The target was a putative PepSY-like beta-lactamase inhibitor from Leeuwenhoekiella.

Target sequence: MKNVKLMLLGLTGITAVHAQDLTPDRVPQAIRASFQQNYAQATDVEWEQEYPGYSVAFEVDRMDHEIWYDKSGAILKSEQELTVDELPQGVHDALLKAHKDFTIEEVEKLDIKGKITYTVELEKGWFQEREVVVDATGKILSDLED

Starting antibody Fv, numbered sequentially along each chain: VH: EVQLQESGAELMKPGASVKISCKATGYSYISYVTEWIKQRPGHSLEWIGEIHTGDGETYYNEKVKGKVTFTADASSNTAYMQLSSLTSEDSAVYYCARRGYLRQYWGQGTTLTVSS VL: DIELTQSPATLSVTPGDSVSLSCRASQSVSNKLHWYQQKSHESPRLLIKYVSSLLSGIPSRFSGSGSGTDFTLSINSVETEDFGVYFCQQTYSENVTFGGGTKLDIK

In silico complex, binder last:
Amino acid sequence: MKNVKLMLLGLTGITAVHAQDLTPDRVPQAIRASFQQNYAQATDVEWEQEYPGYSVAFEVDRMDHEIWYDKSGAILKSEQELTVDELPQGVHDALLKAHKDFTIEEVEKLDIKGKITYTVELEKGWFQEREVVVDATGKILSDLED
Amino acid sequence: EVQLQESGAELMKPGASVKISCKATGYSYISYVTEWIKQRPGHSLEWIGEIHTGDGETYYNEKVKGKVTFTADASSNTAYMQLSSLTSEDSAVYYCARRGYLRQYWGQGTTLTVSS
Amino acid sequence: DIELTQSPATLSVTPGDSVSLSCRASQSVSNKLHWYQQKSHESPRLLIKYVSSLLSGIPSRFSGSGSGTDFTLSINSVETEDFGVYFCQQTYSENVTFGGGTKLDIK
């Protein structure tokens, strides 16, 4: 999953490069140290200032990650791309039971202070798409046509 | 590894019917969708339609209504496309394709030649 | 039907050149625009789904951009293995359509 930054262009259409990205030295040292300790293998690291603190988007083994920190360095939420094999069995089974002929194309895990949900992109053939949000017990919370 | 194997090349006369098969190997027993695509020599790809093996639904390109029929045999993991009332306009390579986890699989293509 | 118009029809380049291939839709297809490569005597191969998402195993020199009606496939520093025909595909409507193709040839 890629973050696309929209830069505000002047009336002449001037394009700015690297808008809204923070250089690492503008991120508090406590947050950078925690990140480096836990994600030394991260690539494509991009920081943003994002109220009430900071966010970092990065990749590990080609899987997208994003972490939101408060100003003190505590994690407010985290999001990471998973493979289908990393879904809990109960979640996987619930999705397939509810969605015949669909294939799972993307899986993201959202962790908000220990509350885990999964956002799953499902596709059936070439033109039917659904986005399903499911909790860790397999309960479907949202099921929307894309 | 999943592979889609199509039936062999066909040489047919106008007015005949033909049935092209697409068998998946290396595949578990999961319901799926098979796409069918036509490519005439020197032309682009043309979507013919798709068959959904779980609920049995079919979708056809409006241009092929009445010419094409999709069927499937879940026990053999094989999808079929039947073309009727063949004309020289049906001469093409026909592909089957389906979506899998992390990738898209395509058959090798079936060449159909309709010659008067 | 949503018509996809690709330009140019043929693009002759030397390995190492960077190129951009255009796909224009007759109406908005949102982000439901995909790019395929087809080499001589081979089945098509999906390169990019949803405008800009590279499939696993596709080299990073390939990239896609655009939205709505205007889309671009870019190849940074073409390699000899990249020669072939490139098709765009829209899946916004139930009647899926492909563009006419751009042939990428060696100069």

All structures and binding changes described here were predicted by computation, not observed.

The first variant made heavy-chain R103K in CDR-H3. The starting design had no reliable pose, so Arg103 had no known partners. Relative to the start, the variant was predicted to bind far better, and it became the baseline. Lys103 made no lasting contact with the target, leaving the gain unexplained.

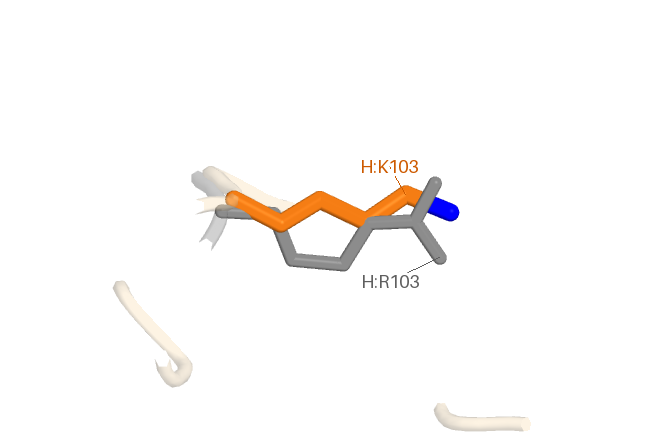
Heavy-chain R103K, with the old binder overlaid on the new pose, the old side chain gray and the new orange; target residues, blue in other close-ups, are too distant to appear. Here and below, any dashes link polar atoms that lie close in one sampled model; a bond that most other predictions lack is treated as absent in the text.

Heavy-chain Y101L came with light-chain K49D. Tyr101 had rested on target Val84 and hydrogen-bonded to His92, while Lys49 formed salt bridges with target Glu105 and Glu123. The pair was expected to leave the binder holding less tightly and was dropped. Neither replacement kept a steady contact. Leucine lacks tyrosine's reach and hydroxyl, and aspartate brings negative charge toward an acidic patch, so either could have been responsible.

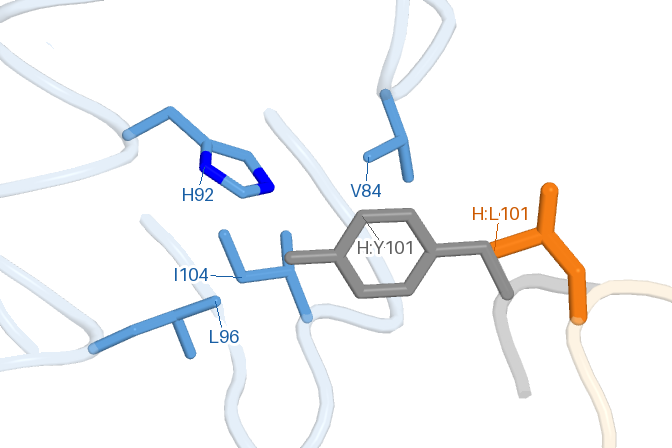
Heavy-chain Y101L with target Val84, His92, Leu96 and Ile104.

Next came heavy-chain H52D with light-chain T91V and E94G. The old residues had lain against target Lys124, Trp126 and Phe127, respectively. The complex was predicted to form far less readily, and the baseline stood. No dependable pose remained, so blame could not be assigned, though all the changes disturbed contacts with one short stretch of the target.

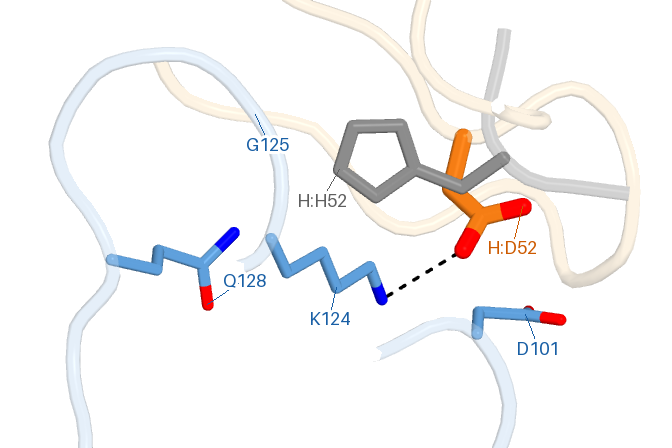
Heavy-chain H52D with target Asp101, Lys124, Gly125 and Gln128.

Heavy-chain Y32F was paired with light-chain N31F. Tyr32 had leaned on target Asp101, and Asn31 had grazed target Met7. This variant was predicted to bind better than the baseline and replaced it. Phe32 stayed against Asp101, while light-chain Phe31 found no steady partner. Heavy-chain Tyr101 gained contact with target Thr83, but heavy-chain Arg99 lost its salt bridge to target Glu105. These exchanges did not clearly explain the gain.

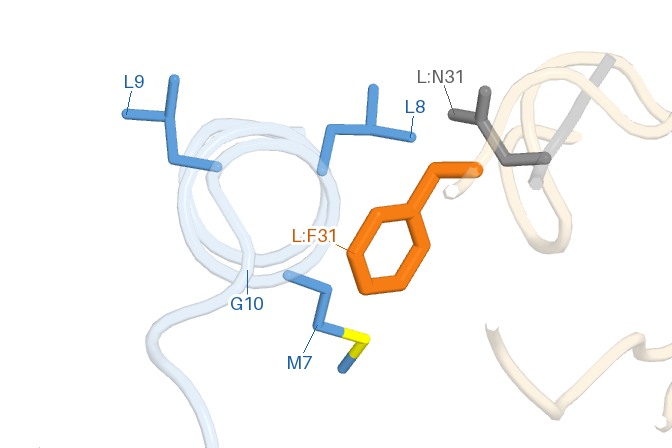
Light-chain N31F with target Met7, Leu8, Leu9 and Gly10.

Heavy-chain T34V, H52G and L102Q were tried together. Thr34 had no steady partner, His52 lay against target Lys124, and Leu102 brushed target Glu105. The changes tightened the modelled binding, and all entered the baseline. Val34 and Gln102 behaved like their predecessors, while Gly52 just reached target Asp101 and the backbone of heavy-chain Thr53 gained a hydrogen bond to it. Removing the histidine ring may have let CDR-H2 settle closer, although that change was not tested alone.

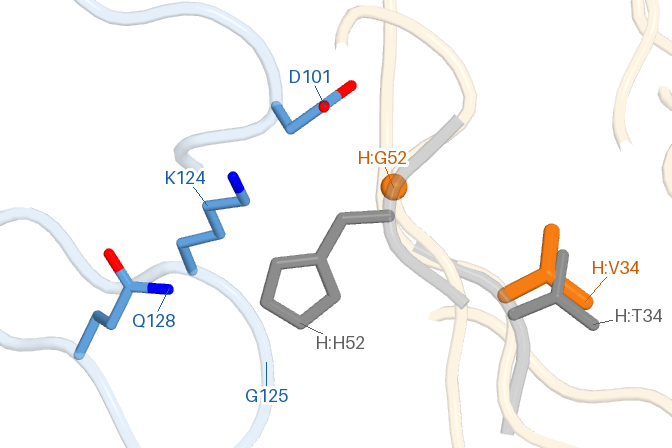
Heavy-chain H52G and T34V with target Asp101, Lys124, Gly125 and Gln128.

Heavy-chain E57G removed a glutamate that had formed a salt bridge with target Lys124 and a hydrogen bond with Gln128. The complex was expected to form about as readily, so the baseline stayed. Gly57 made no steady contact, and heavy-chain Tyr59 also lost its bond to Gln128, while heavy-chain Trp47 gained contact with target Trp126. The lost bonds apparently added little, as often happens when water competes for polar groups.

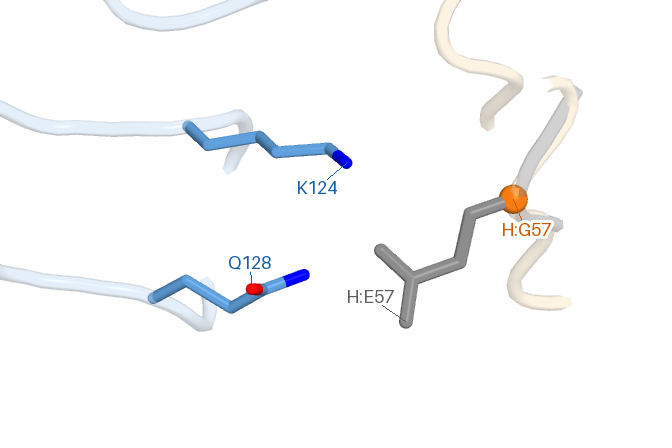
Heavy-chain E57G with target Lys124 and Gln128.

Heavy-chain S31G and R99H were combined with light-chain Y50F. Ser31 had hydrogen-bonded to target Asp101, and Tyr50 to target Glu123. Arg99 had paired with that glutamate, bonded to the target's Gly125 backbone and lain against Trp126. The variant was predicted to bind about as well as the baseline and was not kept. The replacements lost those polar bonds, but His99 still pressed against Gly125 and Trp126, and Phe50 against Glu123. Light-chain Lys49 gained a salt bridge to Glu123, perhaps compensating.

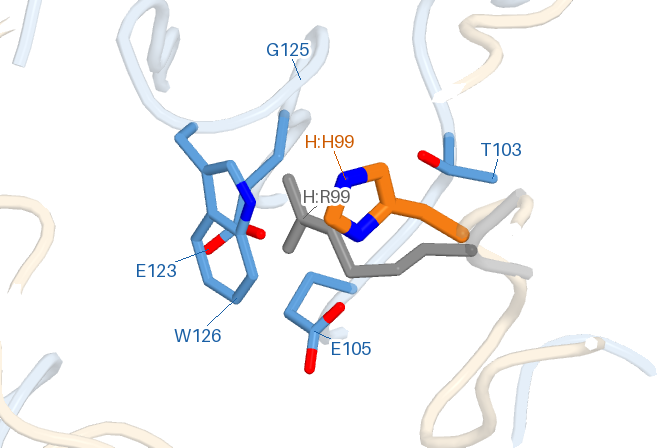
Heavy-chain R99H with target Glu105, Glu123, Gly125 and Trp126.

Light-chain S53P and E94K altered a serine without steady contacts and a glutamate resting on target Phe127. They left the computed binding about as tight, and neither was adopted. Pro53 met target Asn3, and Lys94 still rested on Phe127. Tolerance of the charge reversal suggested that this contact used the side chain's hydrocarbon stem.

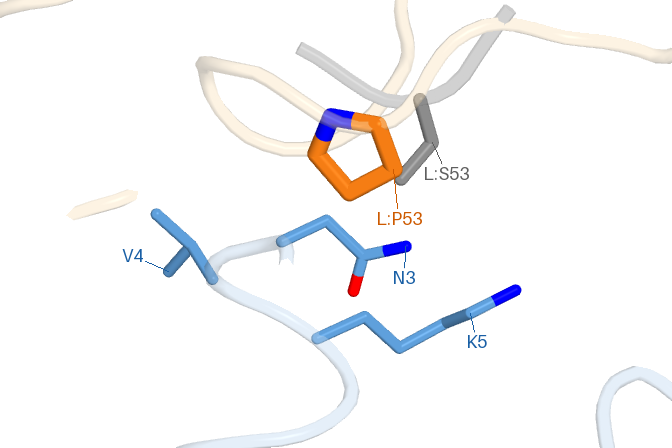
Light-chain S53P with target Asn3, Val4 and Lys5.

Heavy-chain V33F and R99L came with light-chain S93G. Val33 had fitted against target Lys124 and Gly125, Arg99 had engaged target Glu123, Gly125 and Trp126, and Ser93 had skimmed target Phe127. The complex was predicted to form far less readily, and the changes were discarded. Phe33 now also reached target Asp101, while heavy-chain Ser31 and Thr53 each lost a hydrogen bond to it. Leu99 kept only its packing, and Gly93 still skimmed Phe127. Since His99 had been tolerated without arginine's polar bonds, crowding by Phe33 was a plausible cause.

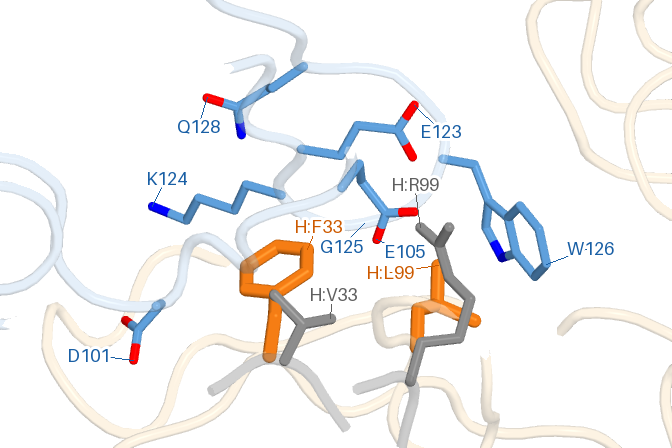
Heavy-chain R99L and V33F with target Asp101, Glu123, Lys124, Gly125 and Trp126.

Heavy-chain S31D and E50P followed. Ser31 had bonded to target Asp101, while Glu50 had lain against target Gly125 and Phe127 and hydrogen-bonded to the Trp126 backbone. This variant was expected to bind far worse than the baseline, which was retained. The pose shifted, Asp31 sat close to the like-charged Asp101, and Pro50 made no lasting contact. Charge repulsion, the loss of Glu50's grip, or both could have been responsible.

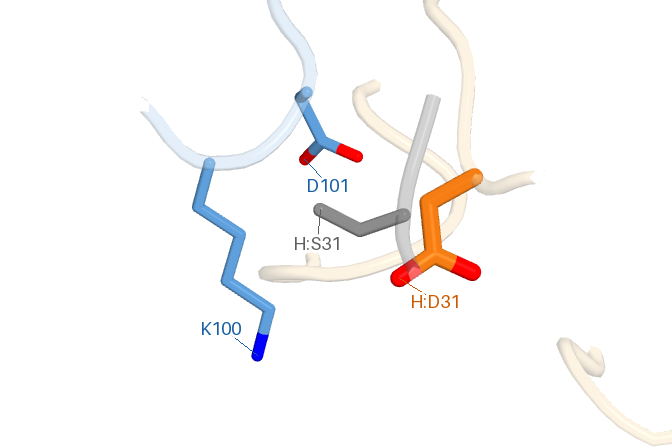
Heavy-chain S31D with target Lys100 and Asp101.

Another variant carried heavy-chain Y29H, G52R and Y101N. Tyr29 had touched target Leu96, Gly52 had grazed target Asp101, and Tyr101 had covered target Thr83, Val84 and Glu105. The changes were predicted to weaken binding and were set aside. New hydrogen bonds linked His29 to the target's Phe102 backbone, Arg52 to its Lys124 backbone, and Asn101 to its His92 and Ile104. However, the backbones of heavy-chain Thr53 and Asp55 lost their bonds to Asp101. The new bonds may not have repaid a disturbed CDR-H2 and the missing Tyr101 ring.

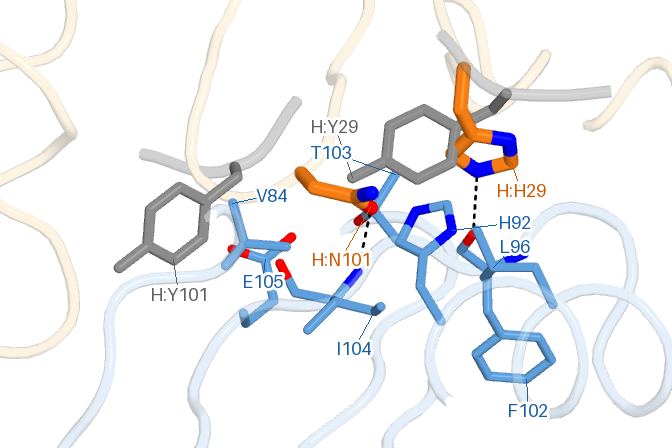
Heavy-chain Y101N and Y29H with target Val84, His92, Leu96, Phe102 and Ile104.

Heavy-chain V33W, made alone, enlarged the valine lying against target Lys124 and Gly125. The complex was expected to form far less readily, and the baseline stayed. Trp33 touched the same residues, but heavy-chain Thr53 and Tyr59 lost their bonds to target Asp101 and Gln128, respectively. Together with the Phe33 variant, this suggested a space too tight for an aromatic ring.

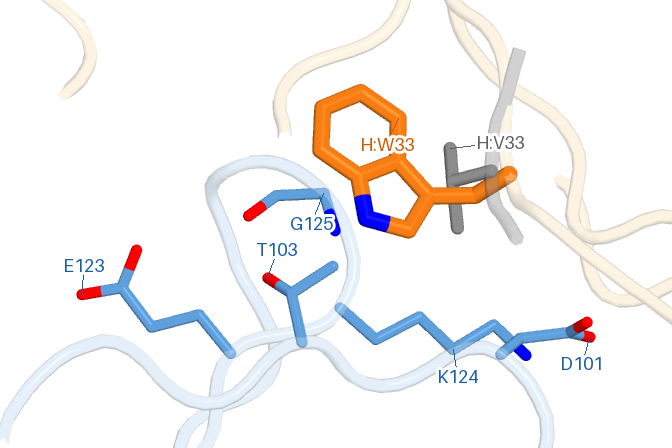
Heavy-chain V33W with target Asp101, Glu123, Lys124 and Gly125.

Heavy-chain F32Y and G54N changed residues whose backbones had hydrogen-bonded to target Asp101. The variant was predicted to bind about as well as the baseline and was not adopted. Tyr32 lay against target Lys100 and Asp101, and Asn54 bonded to Asp101, while heavy-chain Ser31 and Thr53 lost their bonds to it. One arrangement around the aspartate seemed to substitute for another.

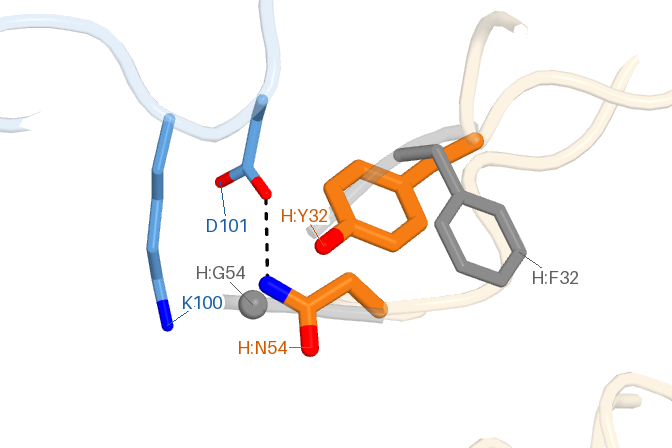
Heavy-chain G54N and F32Y with target Lys100 and Asp101.

Heavy-chain Y29W replaced the tyrosine resting on target Leu96. It was expected to leave the binder holding about as tightly, and the baseline was unchanged. Trp29 had no steady partner, suggesting that the Leu96 contact contributed little.

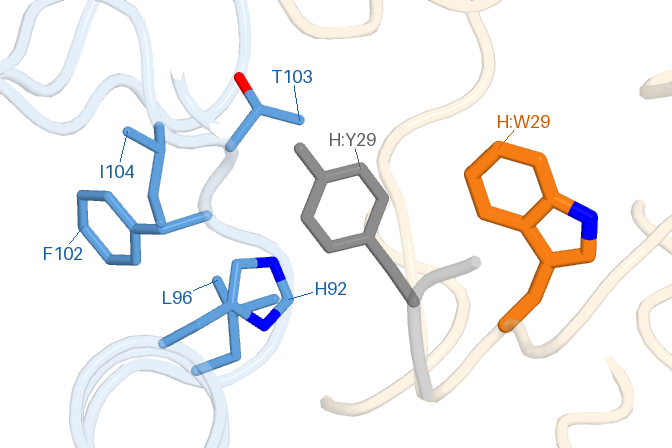
Heavy-chain Y29W with target His92, Leu96, Phe102 and Ile104.

Heavy-chain D55W was combined with light-chain Y50I and T91V. Asp55 had formed a salt bridge with target Lys124 and a backbone hydrogen bond to Asp101, despite their like charges. Tyr50 had bonded to target Glu123, and Thr91 had touched target Trp126. The complex was predicted to form far less readily, and the variant was dropped. No reliable pose remained to show why. Both variants that lost the pose contained T91V, making it suspect, though it was never isolated.

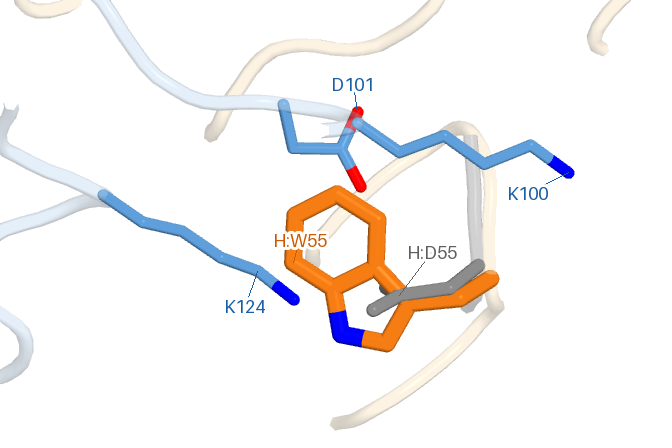
Heavy-chain D55W, overlaid on the earlier design's pose, with target Lys100, Asp101 and Lys124.

The best design therefore carried heavy-chain Y32F, T34V, H52G, L102Q and R103K with light-chain N31F. It had a confidently modelled interface and was predicted to bind far better than the start.

Final sequence: VH: EVQLQESGAELMKPGASVKISCKATGYSYISFVVEWIKQRPGHSLEWIGEIGTGDGETYYNEKVKGKVTFTADASSNTAYMQLSSLTSEDSAVYYCARRGYQKQYWGQGTTLTVSS VL: DIELTQSPATLSVTPGDSVSLSCRASQSVSFKLHWYQQKSHESPRLLIKYVSSLLSGIPSRFSGSGSGTDFTLSINSVETEDFGVYFCQQTYSENVTFGGGTKLDIK

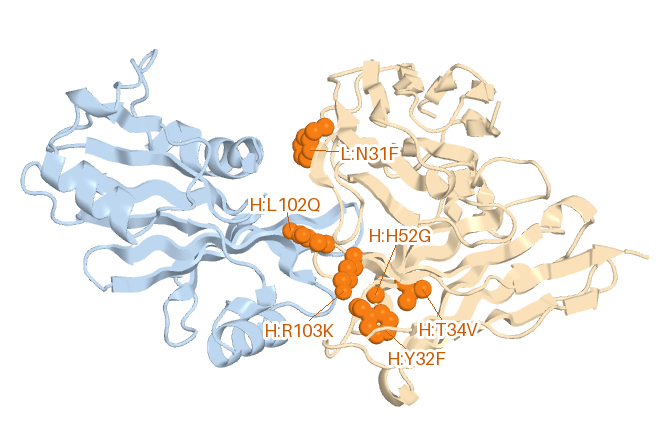
The final complex, with the target pale blue, the binder pale orange and side chains differing from the start as orange spheres.

Overall, the predictions favored a close fit around target Asp101 and the stretch from Glu123 to Phe127. Asp101 took hydrogen bonds from heavy-chain Ser31 and the CDR-H1 and CDR-H2 backbones, with compact Val33 and Gly52 nearby. Target Trp126 and Phe127 were cradled by heavy-chain Glu35, Trp47, Glu50, Tyr59 and Arg99 and light-chain His34, Thr91, Glu94 and Val96. The target's acidic Glu105 and Glu123 suited positive partners such as light-chain Lys49 and heavy-chain Arg99, and its Val84 patch appeared to prefer the ring of heavy-chain Tyr101. Heavy-chain positions 29 and 57 were forgiving.

The clearest thing to avoid was aromatic bulk at heavy-chain position 33. On the weaker evidence of combined changes, the predictions also disfavored new acids at heavy-chain 31 or 52 or light-chain 49, large residues at heavy-chain 52 or 55, and replacement of heavy-chain Glu50, heavy-chain Tyr101 or light-chain Thr91.